# Nanobody variants against a ribonuclease P protein

The target is the ribonuclease P protein component from Verrucomicrobiota.

Target sequence: MRLTRKRRMRQWGEFQIVRNGGKSAAGKYLVLGKLEGEMALDRRFGLITSKKAGKAVTRNLLRRRFREIIRKHGDNLHQNVMLVTIARWRASQATFQQLEADWIKTAKRLKIWHEQPIDPS

Starting nanobody, numbered sequentially: QVQLQESGGGLVQAGGSLRLSCVASGRTDGLDRMVWFRQAPGKERKFVAAIREKRKLYAESVKGRFTISRDNAKNTVHLQMNSLKPEDTAVYYCHSTDSRTGAEYWGKGTQVTVSS

All structures and outcomes here are computed, and none has been confirmed by experiment.

Variant 1. Under R52Y/S99Q, predicted affinity moves sharply downward. In the starting design, which is the parent, CDR2 residue R52 hydrogen-bonds to the backbone of target E38 and A40 and lies against M39 and L41. The backbone of CDR3 residue S99 bonds to target R44. The variant cannot be placed reliably, and the swaps' effects cannot be separated.

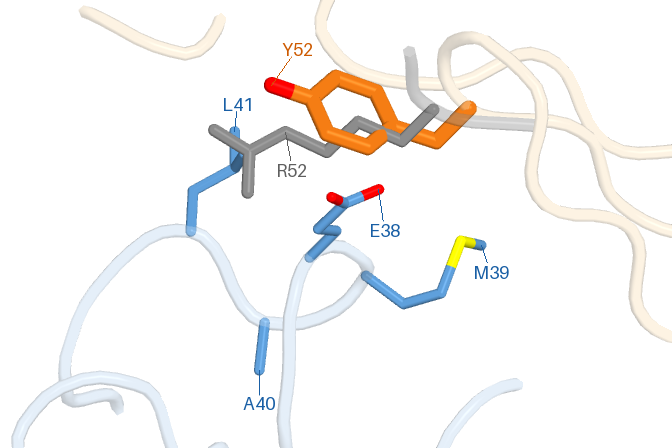
R52Y near target E38, M39, A40 and L41, with the old side chain gray, the new one orange and target residues blue. Dashes in these pictures mark polar contacts in a single prediction; the text goes by what most predictions agree on, which may be fewer bonds.

Variant 2. The short version for L57P: likely much worse binding. The parent's L57, in CDR2, rests on target G21 and M39, whereas the variant has no dependable binding mode. Proline probably gives up that hydrophobic cover and may also distort the binder's backbone.

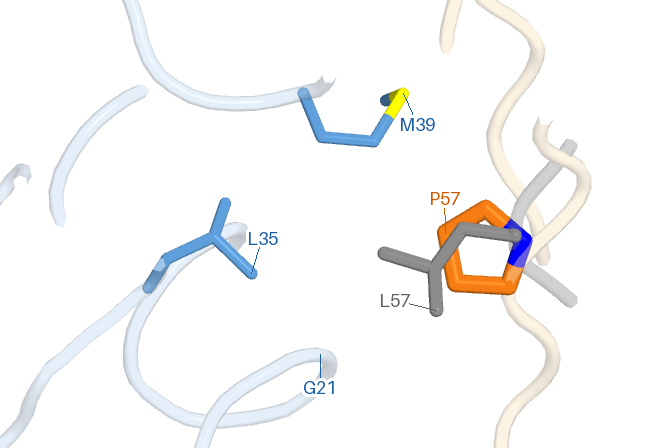
L57P with target G21, L35 and M39.

Variant 3. For K56L, the predicted direction of binding is essentially flat. Both lysine and leucine at this CDR2 position only graze target M39, which suggests the side chain contributes little. The parent stays.

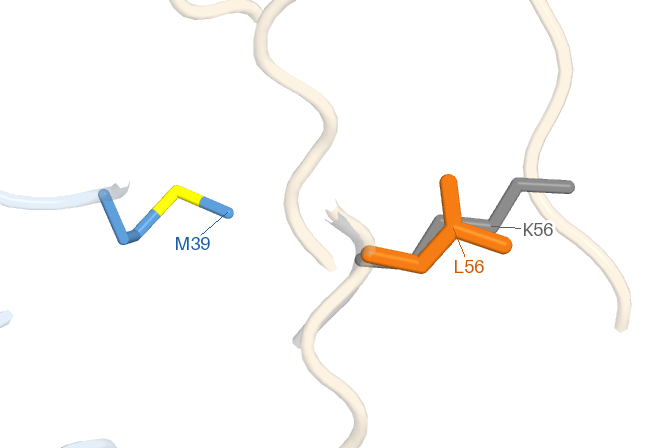
K56L beside target M39.

Variant 4. Predicted affinity following R33F/T97R turns out far lower. In the parent, CDR1 residue R33 forms a salt bridge with target E14, bonds to the M39 backbone and presses against M39 and L41. CDR3 residue T97 also hydrogen-bonds to E14. No trustworthy complex emerges, so a new arginine at 97 apparently cannot stand in for the one removed.

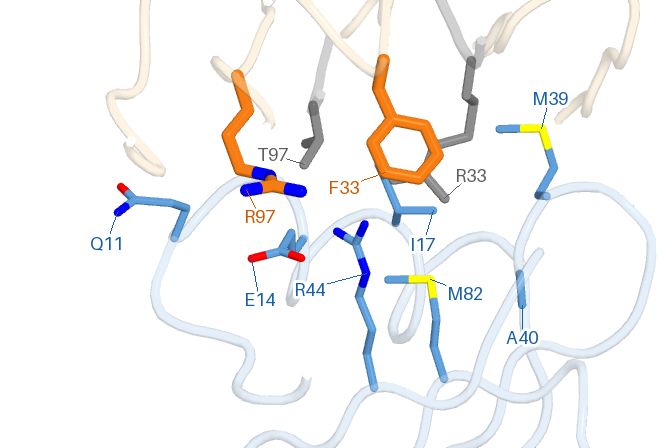
R33F/T97R among target Q11, E14, I17, M39 and R44.

Variant 5. Benchmarked against the parent, I51A/G102M ranks lower for predicted binding. CDR2 residue I51 only brushes target M39, and CDR3 residue G102 hardly reaches target Q11 and R44. The variant's placement is uncertain, and such faint contacts do not explain the loss.

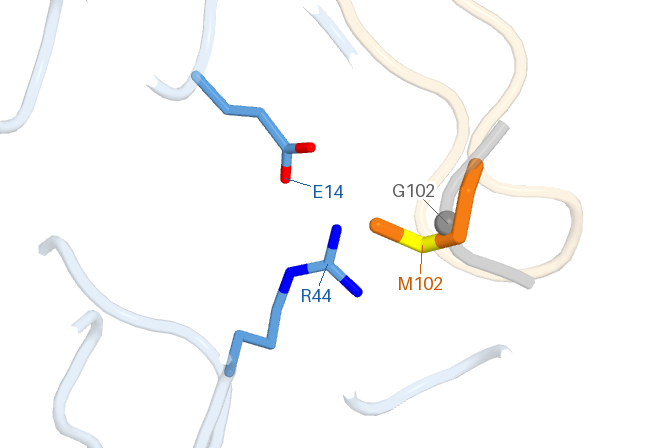
G102M near target E14 and R44.

Variant 6. Under R55V/T97V, modelled affinity moves upward. CDR2 position 55 trades a salt bridge with target E38 for nonpolar contact with E38 and M39. Binder V97 still leans on target E14, without threonine's hydrogen bond or its contact with L41. Binder R33 also loses its E14 salt bridge, and R52 its bond to target A40. Compact hydrophobic packing may outweigh these polar losses, though neither swap is isolated. This becomes the parent.

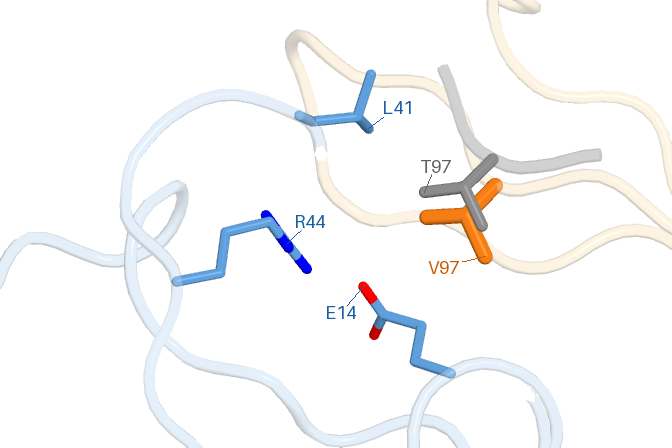
T97V with target E14, L41 and R44.

Variant 7. In short, V35Y/A50E likely binds much worse. The parent's V35 in CDR1 meets target I17, and A50 in CDR2 meets target M39. The variant finds no convincing fit. These small nonpolar side chains may occupy spaces that cannot take a large ring or a buried charge, and either swap could be responsible.

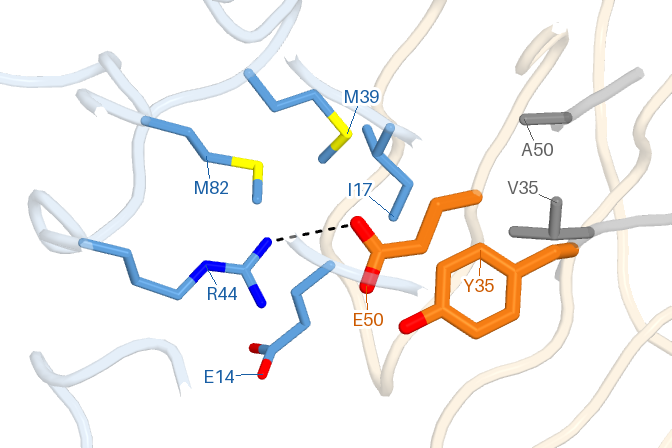
V35Y/A50E near target E14, I17, M39 and M82.

Variant 8. For G102Y, the predicted direction of binding is upward. Where glycine scarcely reached target Q11, the CDR3 tyrosine lies against target K6 and R44, whose long, positively charged side chains suit an aromatic ring. Binder R33 regains its salt bridge with target E14 while leaving I17 and M82, and framework F37 and F47 now meet target I17. The swap is carried forward.

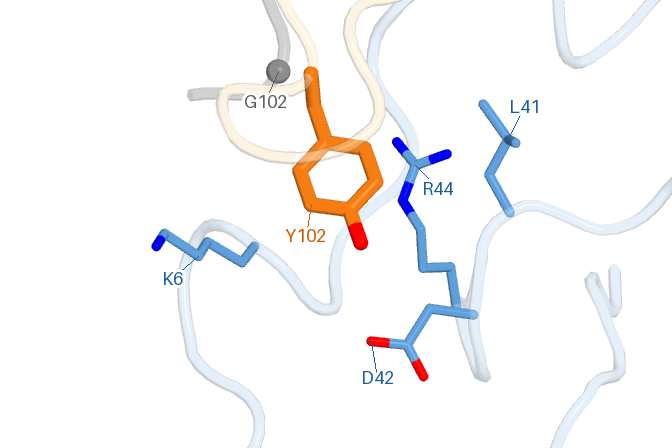
G102Y with target K6, L41, D42 and R44.

Variant 9. Predicted affinity following R33T turns out far lower, with no reliable arrangement of the complex. Threonine is probably too short to span target E14, M39 and L41 as arginine does, and it has no charge to pair with E14. This lone swap shows how much the model depends on binder R33.

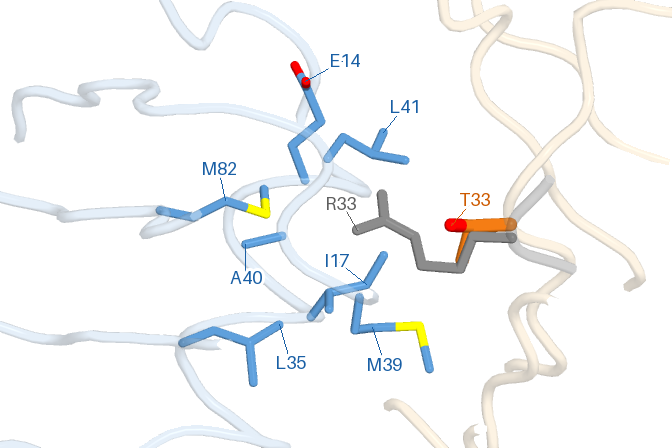
R33T among target E14, I17, M39 and L41.

Variant 10. Against the parent, L57D/V97D ranks far lower for predicted binding and cannot be docked with confidence. Aspartate replaces the binder leucine covering target G21 and M39, and the valine against target E14 and L41. Burying charge beside M39 or setting an acid next to E14 could each be costly.

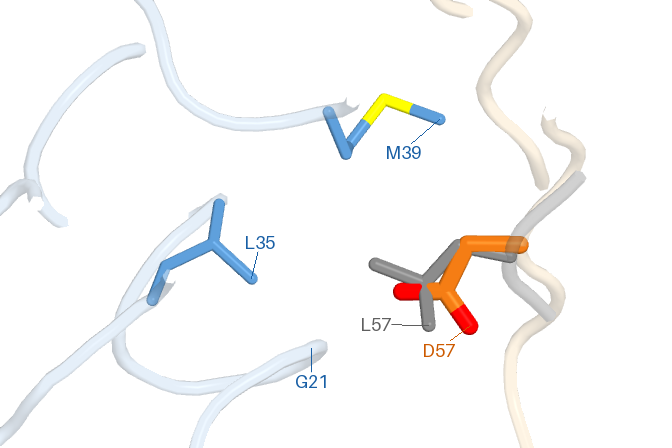
L57D with target G21, L35 and M39.

Variant 11. Under R33K/Y102K, predicted affinity moves downward. Binder K33 keeps the backbone bond and packing at target M39 but loses the E14 salt bridge and the L41 contact. Binder K102 bonds through its backbone to target Q11, yet leaves K6 and brings a positive charge against target R44. Either change could account for the decline.

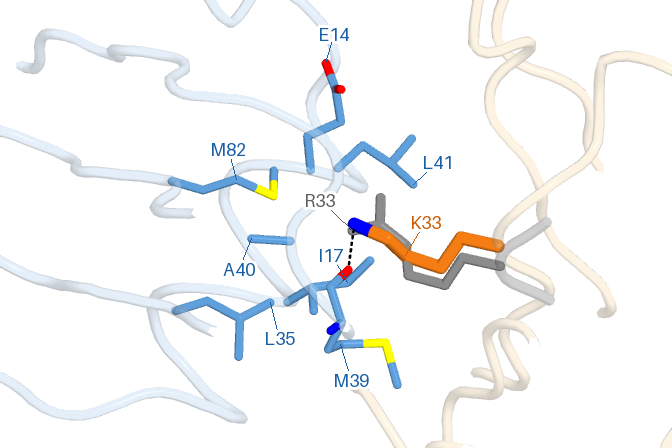
R33K among target E14, I17, M39 and L41.

Variant 12. The short version for D29S/A103R: likely no change. Neither CDR1 position 29 nor CDR3 position 103 holds a lasting contact with the target, before or after. The shift toward positive charge brings no evident benefit here, and the parent is kept.

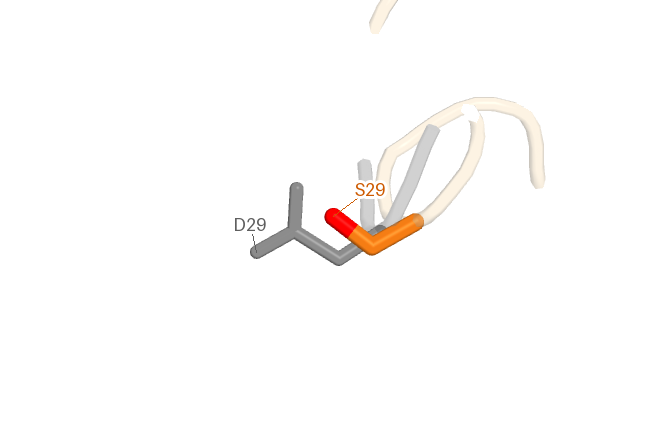
D29S, with no target residue close enough to draw.

Variant 13. For E53K/A103P, predicted binding heads upward. The parent's CDR2 residue E53 sits near the like charge of target E38. Lysine forms a salt bridge there, and neighboring binder R52 gains one with E38 too. Binder P103 only skims target Q11, though it may stiffen CDR3. The charge reversal is the more visible explanation, but it is not tested alone. Both swaps enter the parent.

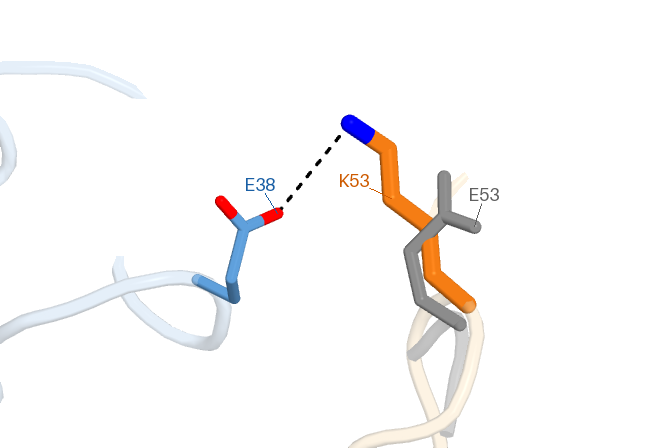
E53K beside target E38.

Variant 14. Modelled affinity following Y102Q turns out lower. In this parent, binder Y102 rests on target K6 and R44 and bonds to Q11 and the L41 backbone. Glutamine keeps the Q11 bond and K6 contact and adds hydrogen bonds to K6 and R44, but loses the L41 bond and the packing on R44. Its new polar contacts apparently do not replace what tyrosine provides.

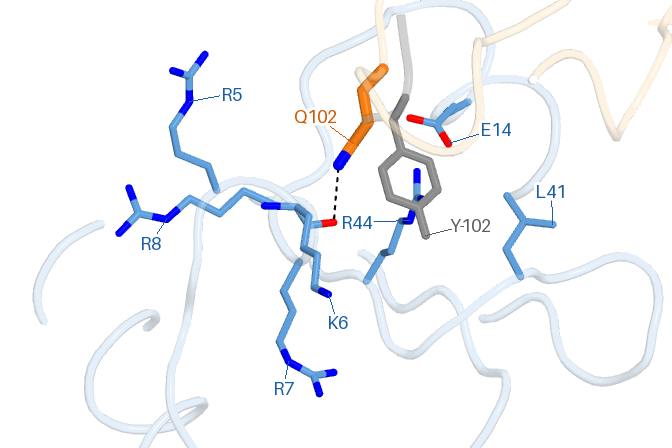
Y102Q near target K6, E14, L41 and R44.

Variant 15. Benchmarked against the parent, R33E/K56D ranks far lower for predicted binding and has no credible placement. Glutamate removes the positive charge that paired with target E14 and probably repels it. Binder position 56 is marginal and tolerated leucine, so position 33 is the stronger suspect, although the aspartate may contribute.

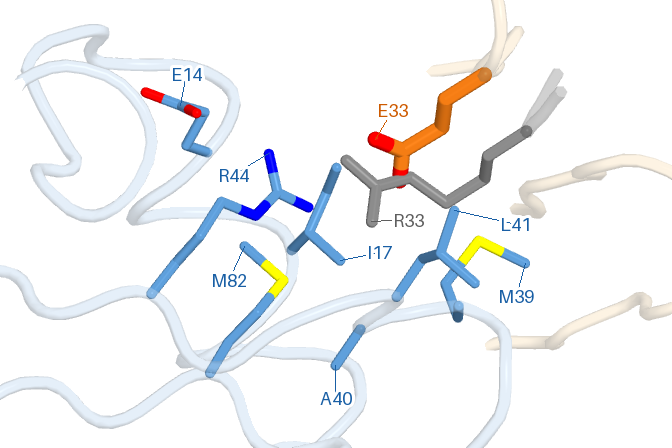
R33E among target E14, M39, L41 and R44.

Variant 16. Under D32K, predicted affinity moves upward. This CDR1 position only grazes target L41 with either side chain, so direct contacts do not explain the gain. Nearby, binder R33 picks up target I17, and R52 exchanges its backbone bond to target E38 for packing against that residue. The lysine is carried forward.

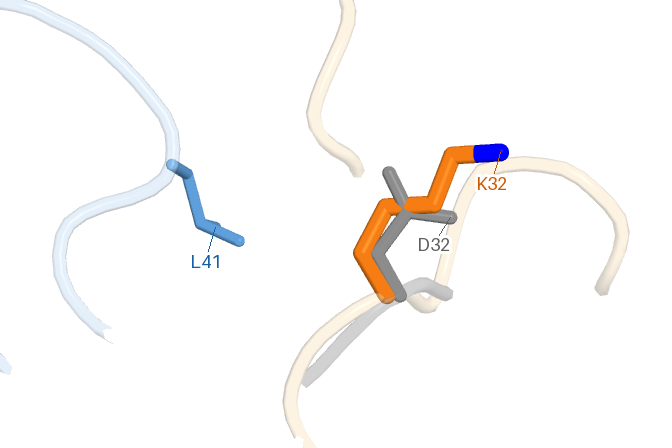
D32K beside target L41.

Variant 17. In short, V97K/S99A likely binds much worse. Binder K97 touches target Q11 and E14, but forms no salt bridge and brings its charge near target R44. A99 adds contact with target L41, while binder H95 leaves target G13 and Y102 slips off R44. A long, charged residue at 97 may unsettle CDR3, though the swaps are not separated.

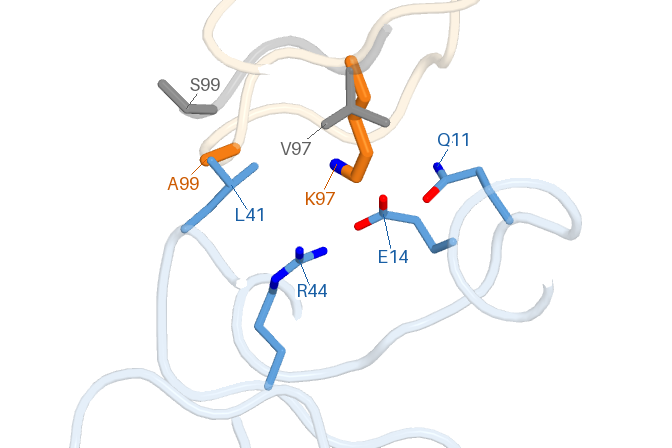
V97K/S99A with target Q11, E14, L41 and R44.

Variant 18. For R33H/Y102W, the predicted direction of binding is steeply downward. Binder H33 retains target I17, L41 and the M39 backbone bond, but loses the E14 salt bridge and the packing on M39. W102 makes no stable contact where tyrosine engaged target Q11 and R44, so aromatic character alone seems insufficient. Both losses may matter.

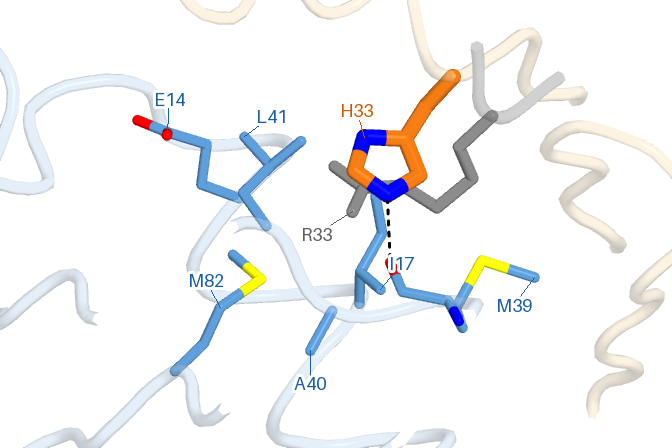
R33H among target E14, I17, M39 and L41.

Variant 19. Predicted affinity following R33Y turns out far lower. Tyrosine still meets target I17 and L41 but gives up E14 and M39, and binder R52 loses its salt bridge with target E38. A ring seems unable to reproduce arginine's combination of reach, charge and hydrogen bonding.

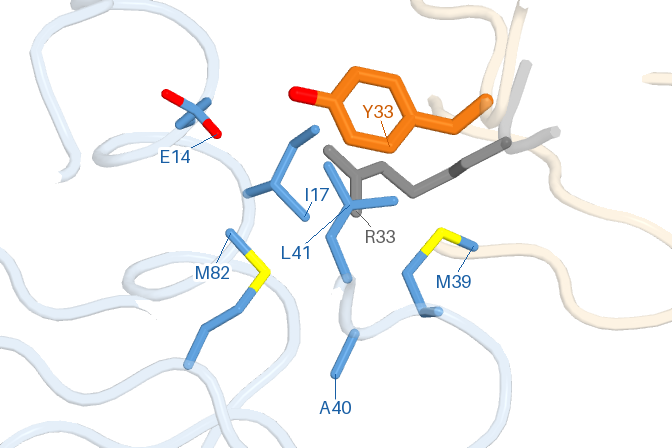
R33Y among target E14, I17, M39 and L41.

The best design is variant 16, which carries D32K/E53K/R55V/T97V/G102Y/A103P. It is predicted to bind far better than the starting nanobody, and its interface is modelled with confidence.

Final sequence: QVQLQESGGGLVQAGGSLRLSCVASGRTDGLKRMVWFRQAPGKERKFVAAIRKKVKLYAESVKGRFTISRDNAKNTVHLQMNSLKPEDTAVYYCHSVDSRTYPEYWGKGTQVTVSS

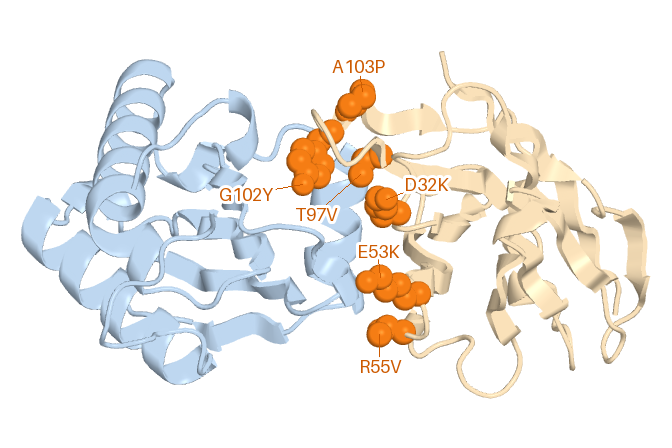
The whole final complex, with the target pale blue, the binder pale orange and side chains that differ from the start as orange spheres.

The predictions favor arginine at binder position 33 above all, where it pairs with target E14, bonds to the M39 backbone and lies across I17, M39 and L41. Every variant replacing it is predicted to bind worse. Around target E38 and M39, they favor positive charge from binder R52 and K53, with nonpolar cover from A50, V55 and L57. In CDR3, they favor a compact, uncharged V97 against target E14 and a tyrosine at 102 against target R44. Lysine at binder position 32 is also favored, for unclear reasons.

The target helix running from W12 to G21 is met by binder V35, H95 and E104 and by framework F37, R45, F47 and W106, while binder E44 pairs with target R19. Of these binder residues only V35 was varied, so the case for keeping the rest is structural. The predictions argue against proline at 57, and, on the weaker evidence of paired swaps, against bulk at 35, acids at 50, 53 or 57, and charge of either sign at 97.